Designing a minibinder against a Heliobacterium stage 0 sporulation protein A homolog

The binder covers a patch of the Heliobacterium stage 0 sporulation protein A homolog formed mainly by a helix near the start of the target sequence and a proline-containing loop near its end. Hydrophobic side chains make up the middle of this surface, with polar residues and several lysines around them.

The target sequence, which may be one domain of the protein: MPKKVLIVDNSQFMRLLLKKMLIGTEYVVHEASSGSEAIYLWKSIQPDIATVDISMPEMDGFETIKAIKVLYPGAKIIVCSARNHESTVDDALRAGAVDYLVKPITKEKLLSMLKKIL

The starting binder, a helical minibinder of 65 residues: SDEEDEEFLALFRRKIDKSKHGDPEELREIRLYLRQFRKEDPDNEEAKELLAEVEEALEELEKKQ

All structures and outcomes described here are computed, by predicting each complex and assessing its interface, and none is measured. Target residues are always labelled as such, and all other residues belong to the binder.

In the starting model, the binder's first helix lays F8, L11 and F12 against the patch around target F13, L16 and L17. Its second helix brings E29, L32 and Y33 up to target P104. Acidic side chains at the edges pair with basic ones on the target. Each variant is made from the current lead, the best design up to that point, beginning with this one.

The variant combining E26Q and Y33W, both in the second helix, ranks far lower than the starting design. E26 has no steady partner, but Y33 rests against target F13, L17 and P104 and hydrogen-bonds to the backbone of target I105. The variant cannot be placed reliably on the target. Tryptophan may be too bulky for this site, though its effect cannot be separated from that of E26Q.

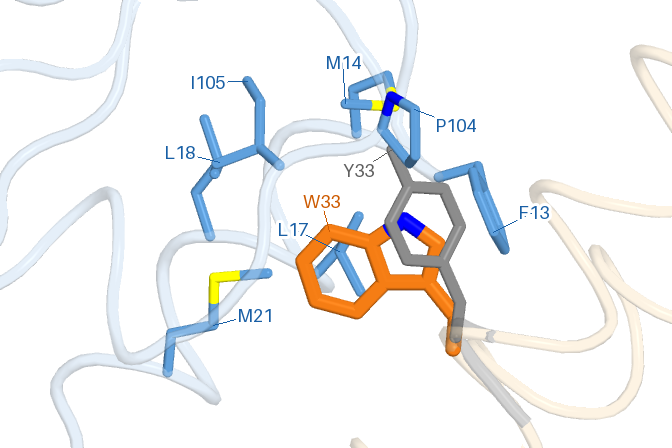
Y33W laid onto the earlier pose near target F13, L17, P104 and I105, with the old side chain in gray, the new one in orange and target residues in blue. These views use one predicted model apiece and draw its polar contacts as dashes; some don't hold up in repeat predictions, and the text doesn't count them.

Pairing E26Q with F37L is also expected to hurt badly. F37, in the second helix, lies against target K20, where a flat ring can cover the hydrocarbon part of the lysine. Leucine offers less surface, but no dependable complex emerges to show the consequence. Since E26Q appears in both variants so far, it could contribute to both losses.

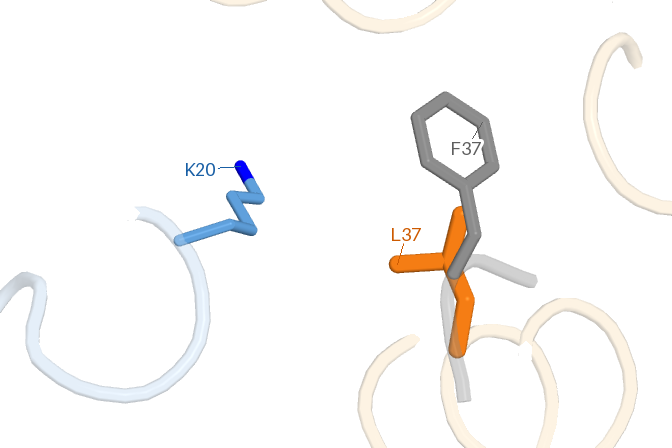
F37L beside target K20.

On its own, L32H is predicted to weaken binding sharply. L32 in the second helix makes a nonpolar contact with target P104, and with histidine there the binder's position becomes uncertain. A polar ring is probably a poorer match for the proline than an aliphatic side chain is.

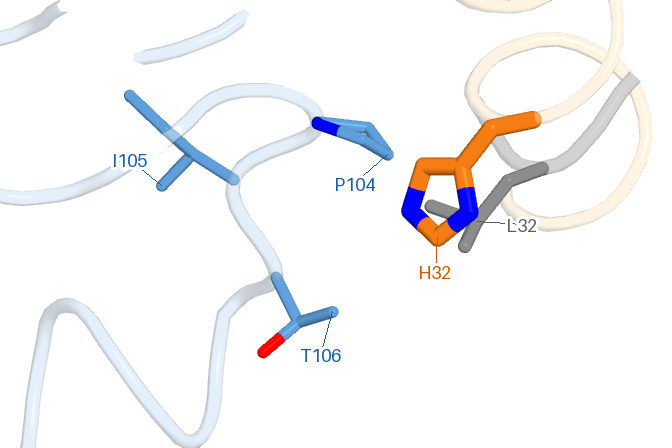
L32H near target P104, I105 and T106.

The replacement D5S, early in the first helix, ranks lower than the current lead. D5 forms a salt bridge with target K20, whereas the uncharged serine only grazes that lysine. The neighbouring salt bridge from E4 to target K19 also disappears, suggesting that charge pairing along this edge supports the starting arrangement.

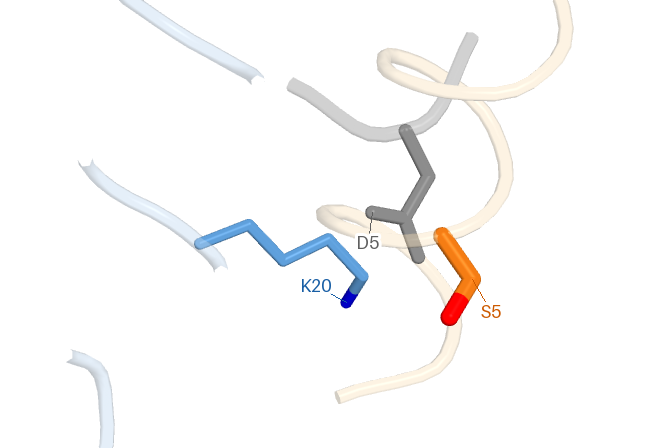
D5S beside target K20.

A variant with E7G and F12Y in the first helix is expected to hurt a great deal. E7 hydrogen-bonds to target Q12 and leans on target L16, while F12 meets target F13. The new sequence yields no trustworthy binding geometry. Glycine removes a side chain and tends to loosen helices, and tyrosine adds a hydroxyl to a nonpolar contact, so either could be responsible.

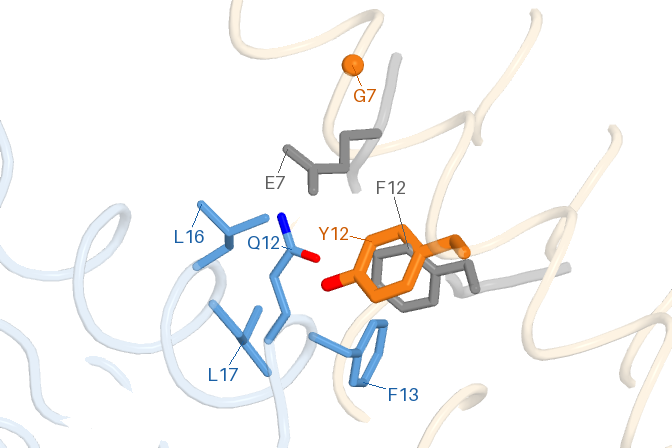
E7G and F12Y with target Q12, F13, L16 and L17.

Together, D2E and L32I are predicted to strengthen binding. Position 2, at the start of the first helix, makes no lasting target contact with either side chain. I32 keeps the contact with target P104, while Y33 now also presses against target I105 and Q36 against target K107. Isoleucine stays hydrophobic but branches closer to the backbone, which may seat the second helix better on the loop, although neither replacement is tested alone. Both are carried forward in the current lead.

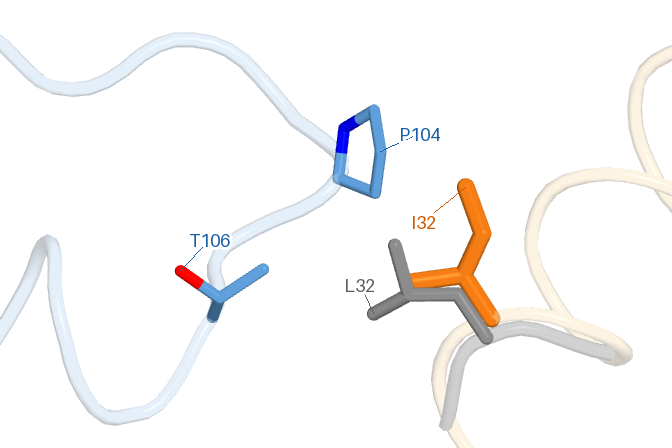
L32I near target P104 and T106.

Y33S ranks far lower than this new lead. Serine cannot span the space where the tyrosine touches target F13, L17, P104 and I105, and it is probably too short to make the same backbone hydrogen bond. The prediction no longer settles on a reliable complex, which points to the ring at position 33 as an anchor.

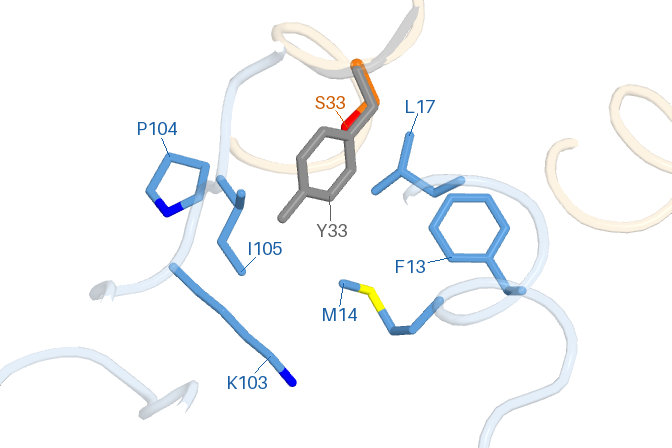
Y33S laid onto the earlier pose among target F13, L17, P104 and I105.

The replacement E7P is predicted to weaken binding greatly. Proline keeps neither the hydrogen bond to target Q12 nor the contact with target L16. Nearby, F8 loses touch with target F13, though L11 gains contact with target L16. Proline also lacks the backbone hydrogen that helical bonding uses, so distortion of the first helix may add to the cost.

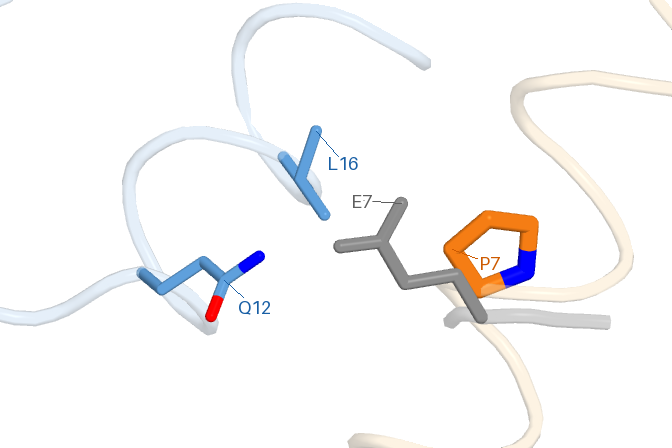
E7P beside target Q12 and L16.

Introducing two tyrosines, D5Y and F8Y, is expected to hurt severely. In the current lead, D5 pairs with target K20 and F8 sits among target F13, L16, L17 and K20. With no credible placement for the variant, the cause is open: one replacement removes a complementary charge, and the other brings a hydroxyl into largely hydrophobic surroundings.

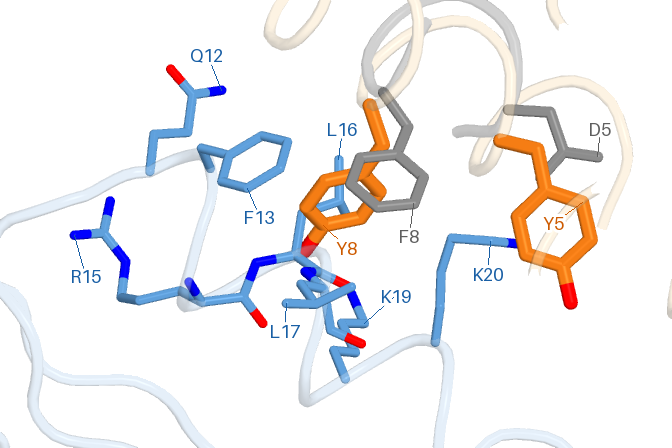
D5Y and F8Y laid onto the earlier pose near target F13, L16, L17, K19 and K20.

D5W alone ranks far lower as well. Tryptophan cannot replace the salt bridge to target K20, and the modelled binder has no well-defined position. Serine removes the same charge at a smaller cost, so the bulk of tryptophan is plausibly an additional problem.

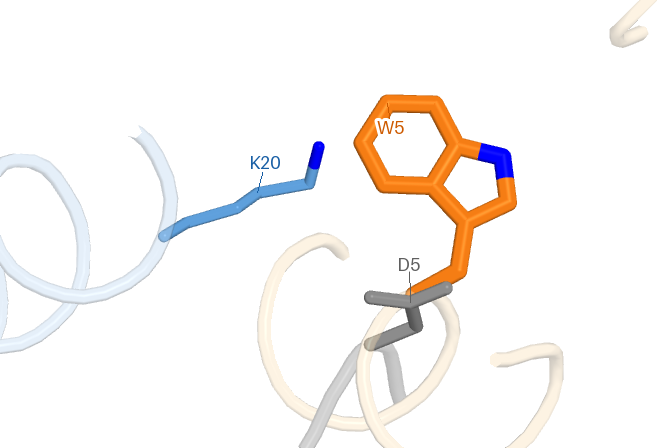
D5W beside target K20.

Much weaker binding is predicted for E7D combined with F8Y. Aspartate keeps the charge of E7 but has less reach toward target Q12 and L16, and tyrosine again adds polarity where F8 meets target L16 and L17. The resulting complex is too uncertain to interpret. Both variants containing F8Y fare poorly, but neither isolates it.

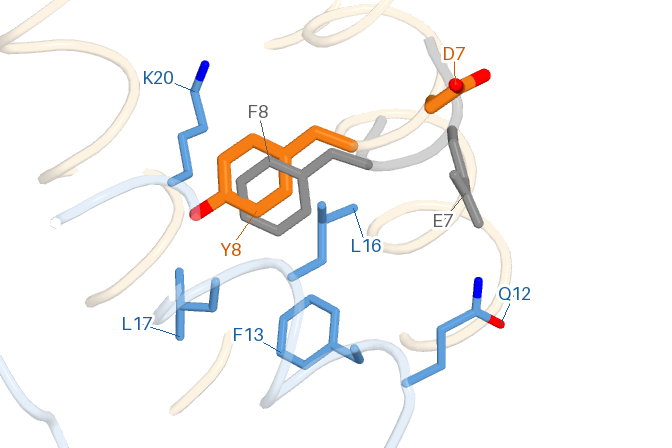
E7D and F8Y with target Q12, F13, L16, L17 and K20.

The variant carrying Y33S and Q36V ranks far lower than the current lead. Y33 and Q36 hydrogen-bond to the backbone of target I105 and K107, respectively, tying the second helix to this stretch of the target. Valine's side chain cannot make such a bond, and no reliable arrangement is found. Y33S is already very costly alone, so the result says little about Q36V.

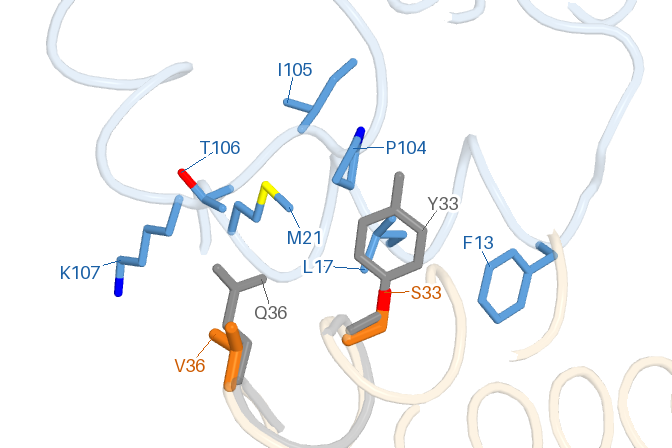
Y33S and Q36V laid onto the earlier pose near target F13, P104, I105 and K107.

Combining E7D with E40L is expected to hurt considerably. D7 fails to hold the contacts that E7 makes with target Q12 and L16. In the second helix, E40's salt bridge to target K107 gives way to a leucine that merely brushes target K20 and K107. Q36 also stops resting against target K107, while Y33 picks up target M14. The loss of polar contacts on both helices probably outweighs that gain, but the share of each replacement is unknown.

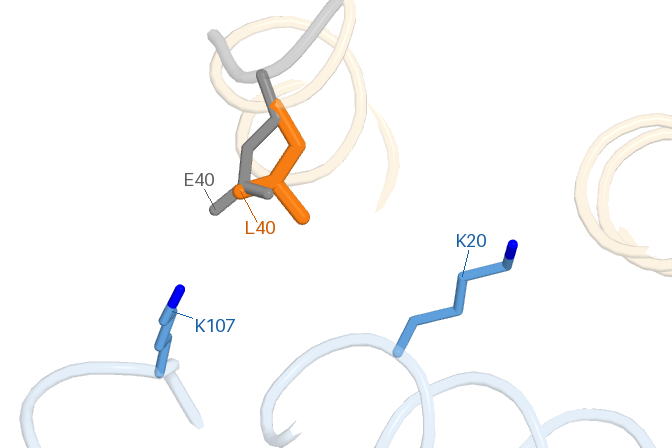
E40L near target K20 and K107.

E7W with E25Q is predicted to weaken binding by a wide margin. Tryptophan puts a large ring where E7 bonds to target Q12, and glutamine removes the charge with which E25, in the second helix, pairs with target R83. The model cannot position this variant with confidence, leaving either replacement as a possible cause.

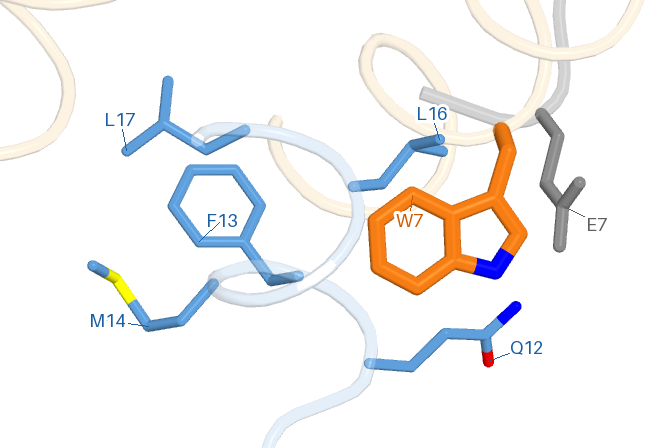
E7W laid onto the earlier pose near target Q12, F13 and L16.

The variant with K15M and K64Q ranks far higher than the current lead. K15 in the first helix touches target F13, and M15 lies against both target F13 and Q12. Methionine is long and flexible like lysine but uncharged, which probably suits a place beside an aromatic ring. Position 64, in the third helix, has no steady target contact before or after. K15M is therefore the likelier cause, though the pair is not separated.

The binder also shifts on the target. E4 trades its salt bridge with target K19 for one with target K107, and D5 lets go of target K20. F8 leaves target F13 and gains target M21, while L11 gains contact with target L16. The benefit may come from this whole rearrangement as much as from any local contact. Both replacements are kept in the current lead.

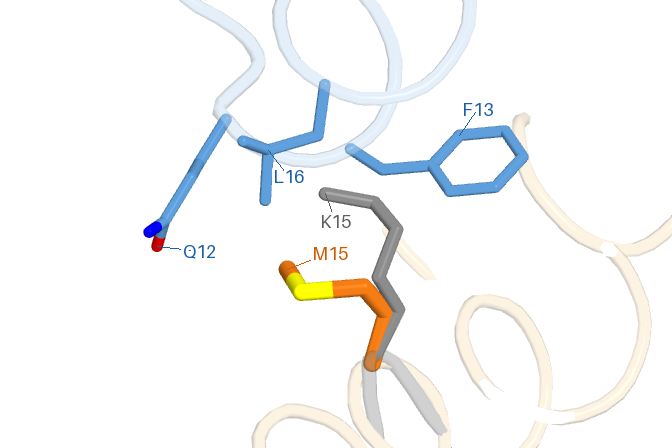
K15M near target Q12, F13 and L16, with the old binder laid onto the new pose.

In this background, Y33H is expected to help. Histidine retains the tyrosine's contacts with target F13, M14, L17, P104 and I105, including the hydrogen bond to the backbone of target I105, and adds target K103. I32 also reaches target K103, and Q36 meets target T106. A smaller ring that can still hydrogen-bond may let the second helix fit more closely against the loop. E29 comes near the like-charged target D53, a possible penalty that does not cancel the gain. This variant becomes the current lead.

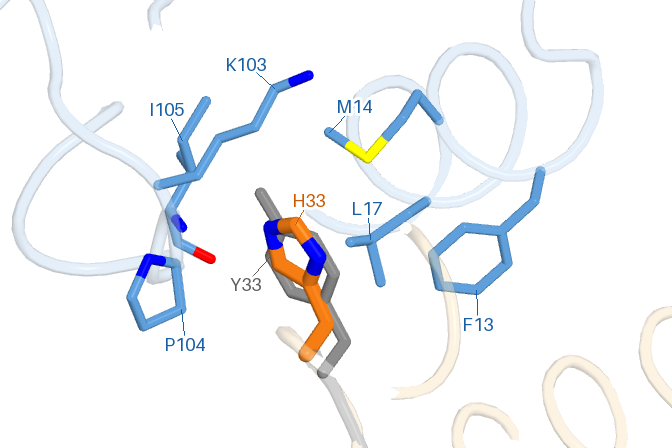
Y33H among target F13, M14, L17, K103, P104 and I105.

Making H33L and Q36N together is predicted to weaken binding substantially. Leucine has neither the flat ring of H33 nor a group that can bond to the backbone of target I105, and asparagine shortens the side chain that lies on target P104 and T106. No convincing complex results. This fits a need for a hydrogen-bonding ring at position 33, although Q36N may contribute, and neither replacement is kept.

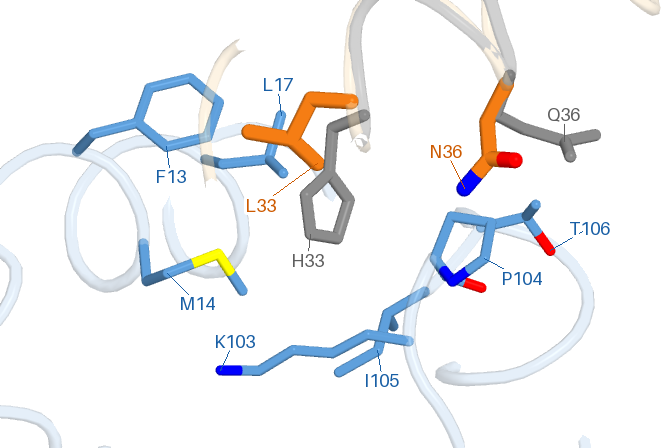
H33L and Q36N laid onto the earlier pose near target F13, P104, I105 and T106.

The best design overall carries D2E, K15M, L32I, Y33H and K64Q. It ranks far higher than the starting design, and its interface is predicted with confidence.

Its sequence is: SEEEDEEFLALFRRMIDKSKHGDPEELREIRIHLRQFRKEDPDNEEAKELLAEVEEALEELEKQQ

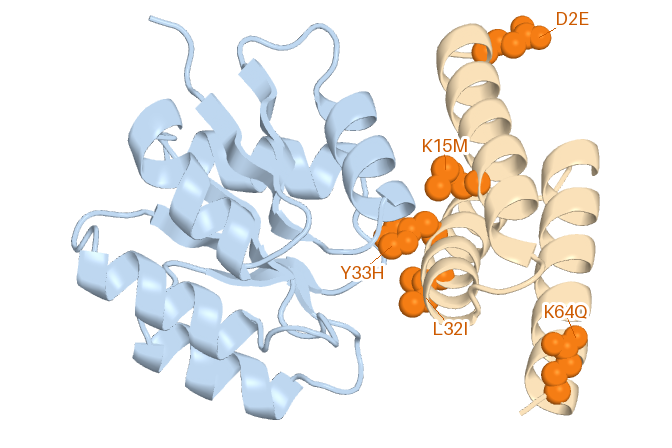
The whole final complex, with the target in pale blue, the binder in pale orange and the side chains that differ from the start as orange spheres.

Against this target, the predictions favor a binder that covers the hydrophobic patch with one helix and holds the adjoining loop with another. On the first helix, nonpolar F8, L11, F12 and M15 together cover target F13, L16, L17 and M21. On the second, I30 adds to the packing around target F13, and position 32 does best with an aliphatic side chain against target P104. Position 33 bridges the target's helix and loop, and favors a ring that can hydrogen-bond to the backbone of target I105, with histidine ahead of tyrosine in the shifted arrangement.

Around this core, the models favor polar side chains with enough reach, especially acids facing the target's lysines. In the final complex, E4 pairs with target K107, E7 with target K20 and E29 with target K103. K18 hydrogen-bonds to target Q12, E26 bonds to target S11 and the backbone beside it, and Q36 lies along the loop. These partners can change when the binder shifts, so the value of an edge residue such as D5 may depend on the arrangement.

Single replacements argue against serine at position 33, histidine at 32, proline at 7, and serine or tryptophan at 5 while D5 holds its salt bridge. Less directly, the paired replacements suggest avoiding tryptophan or leucine at 33, a hydroxyl on the rings at 8 and 12, and shorter or uncharged substitutes for the glutamates around the rim.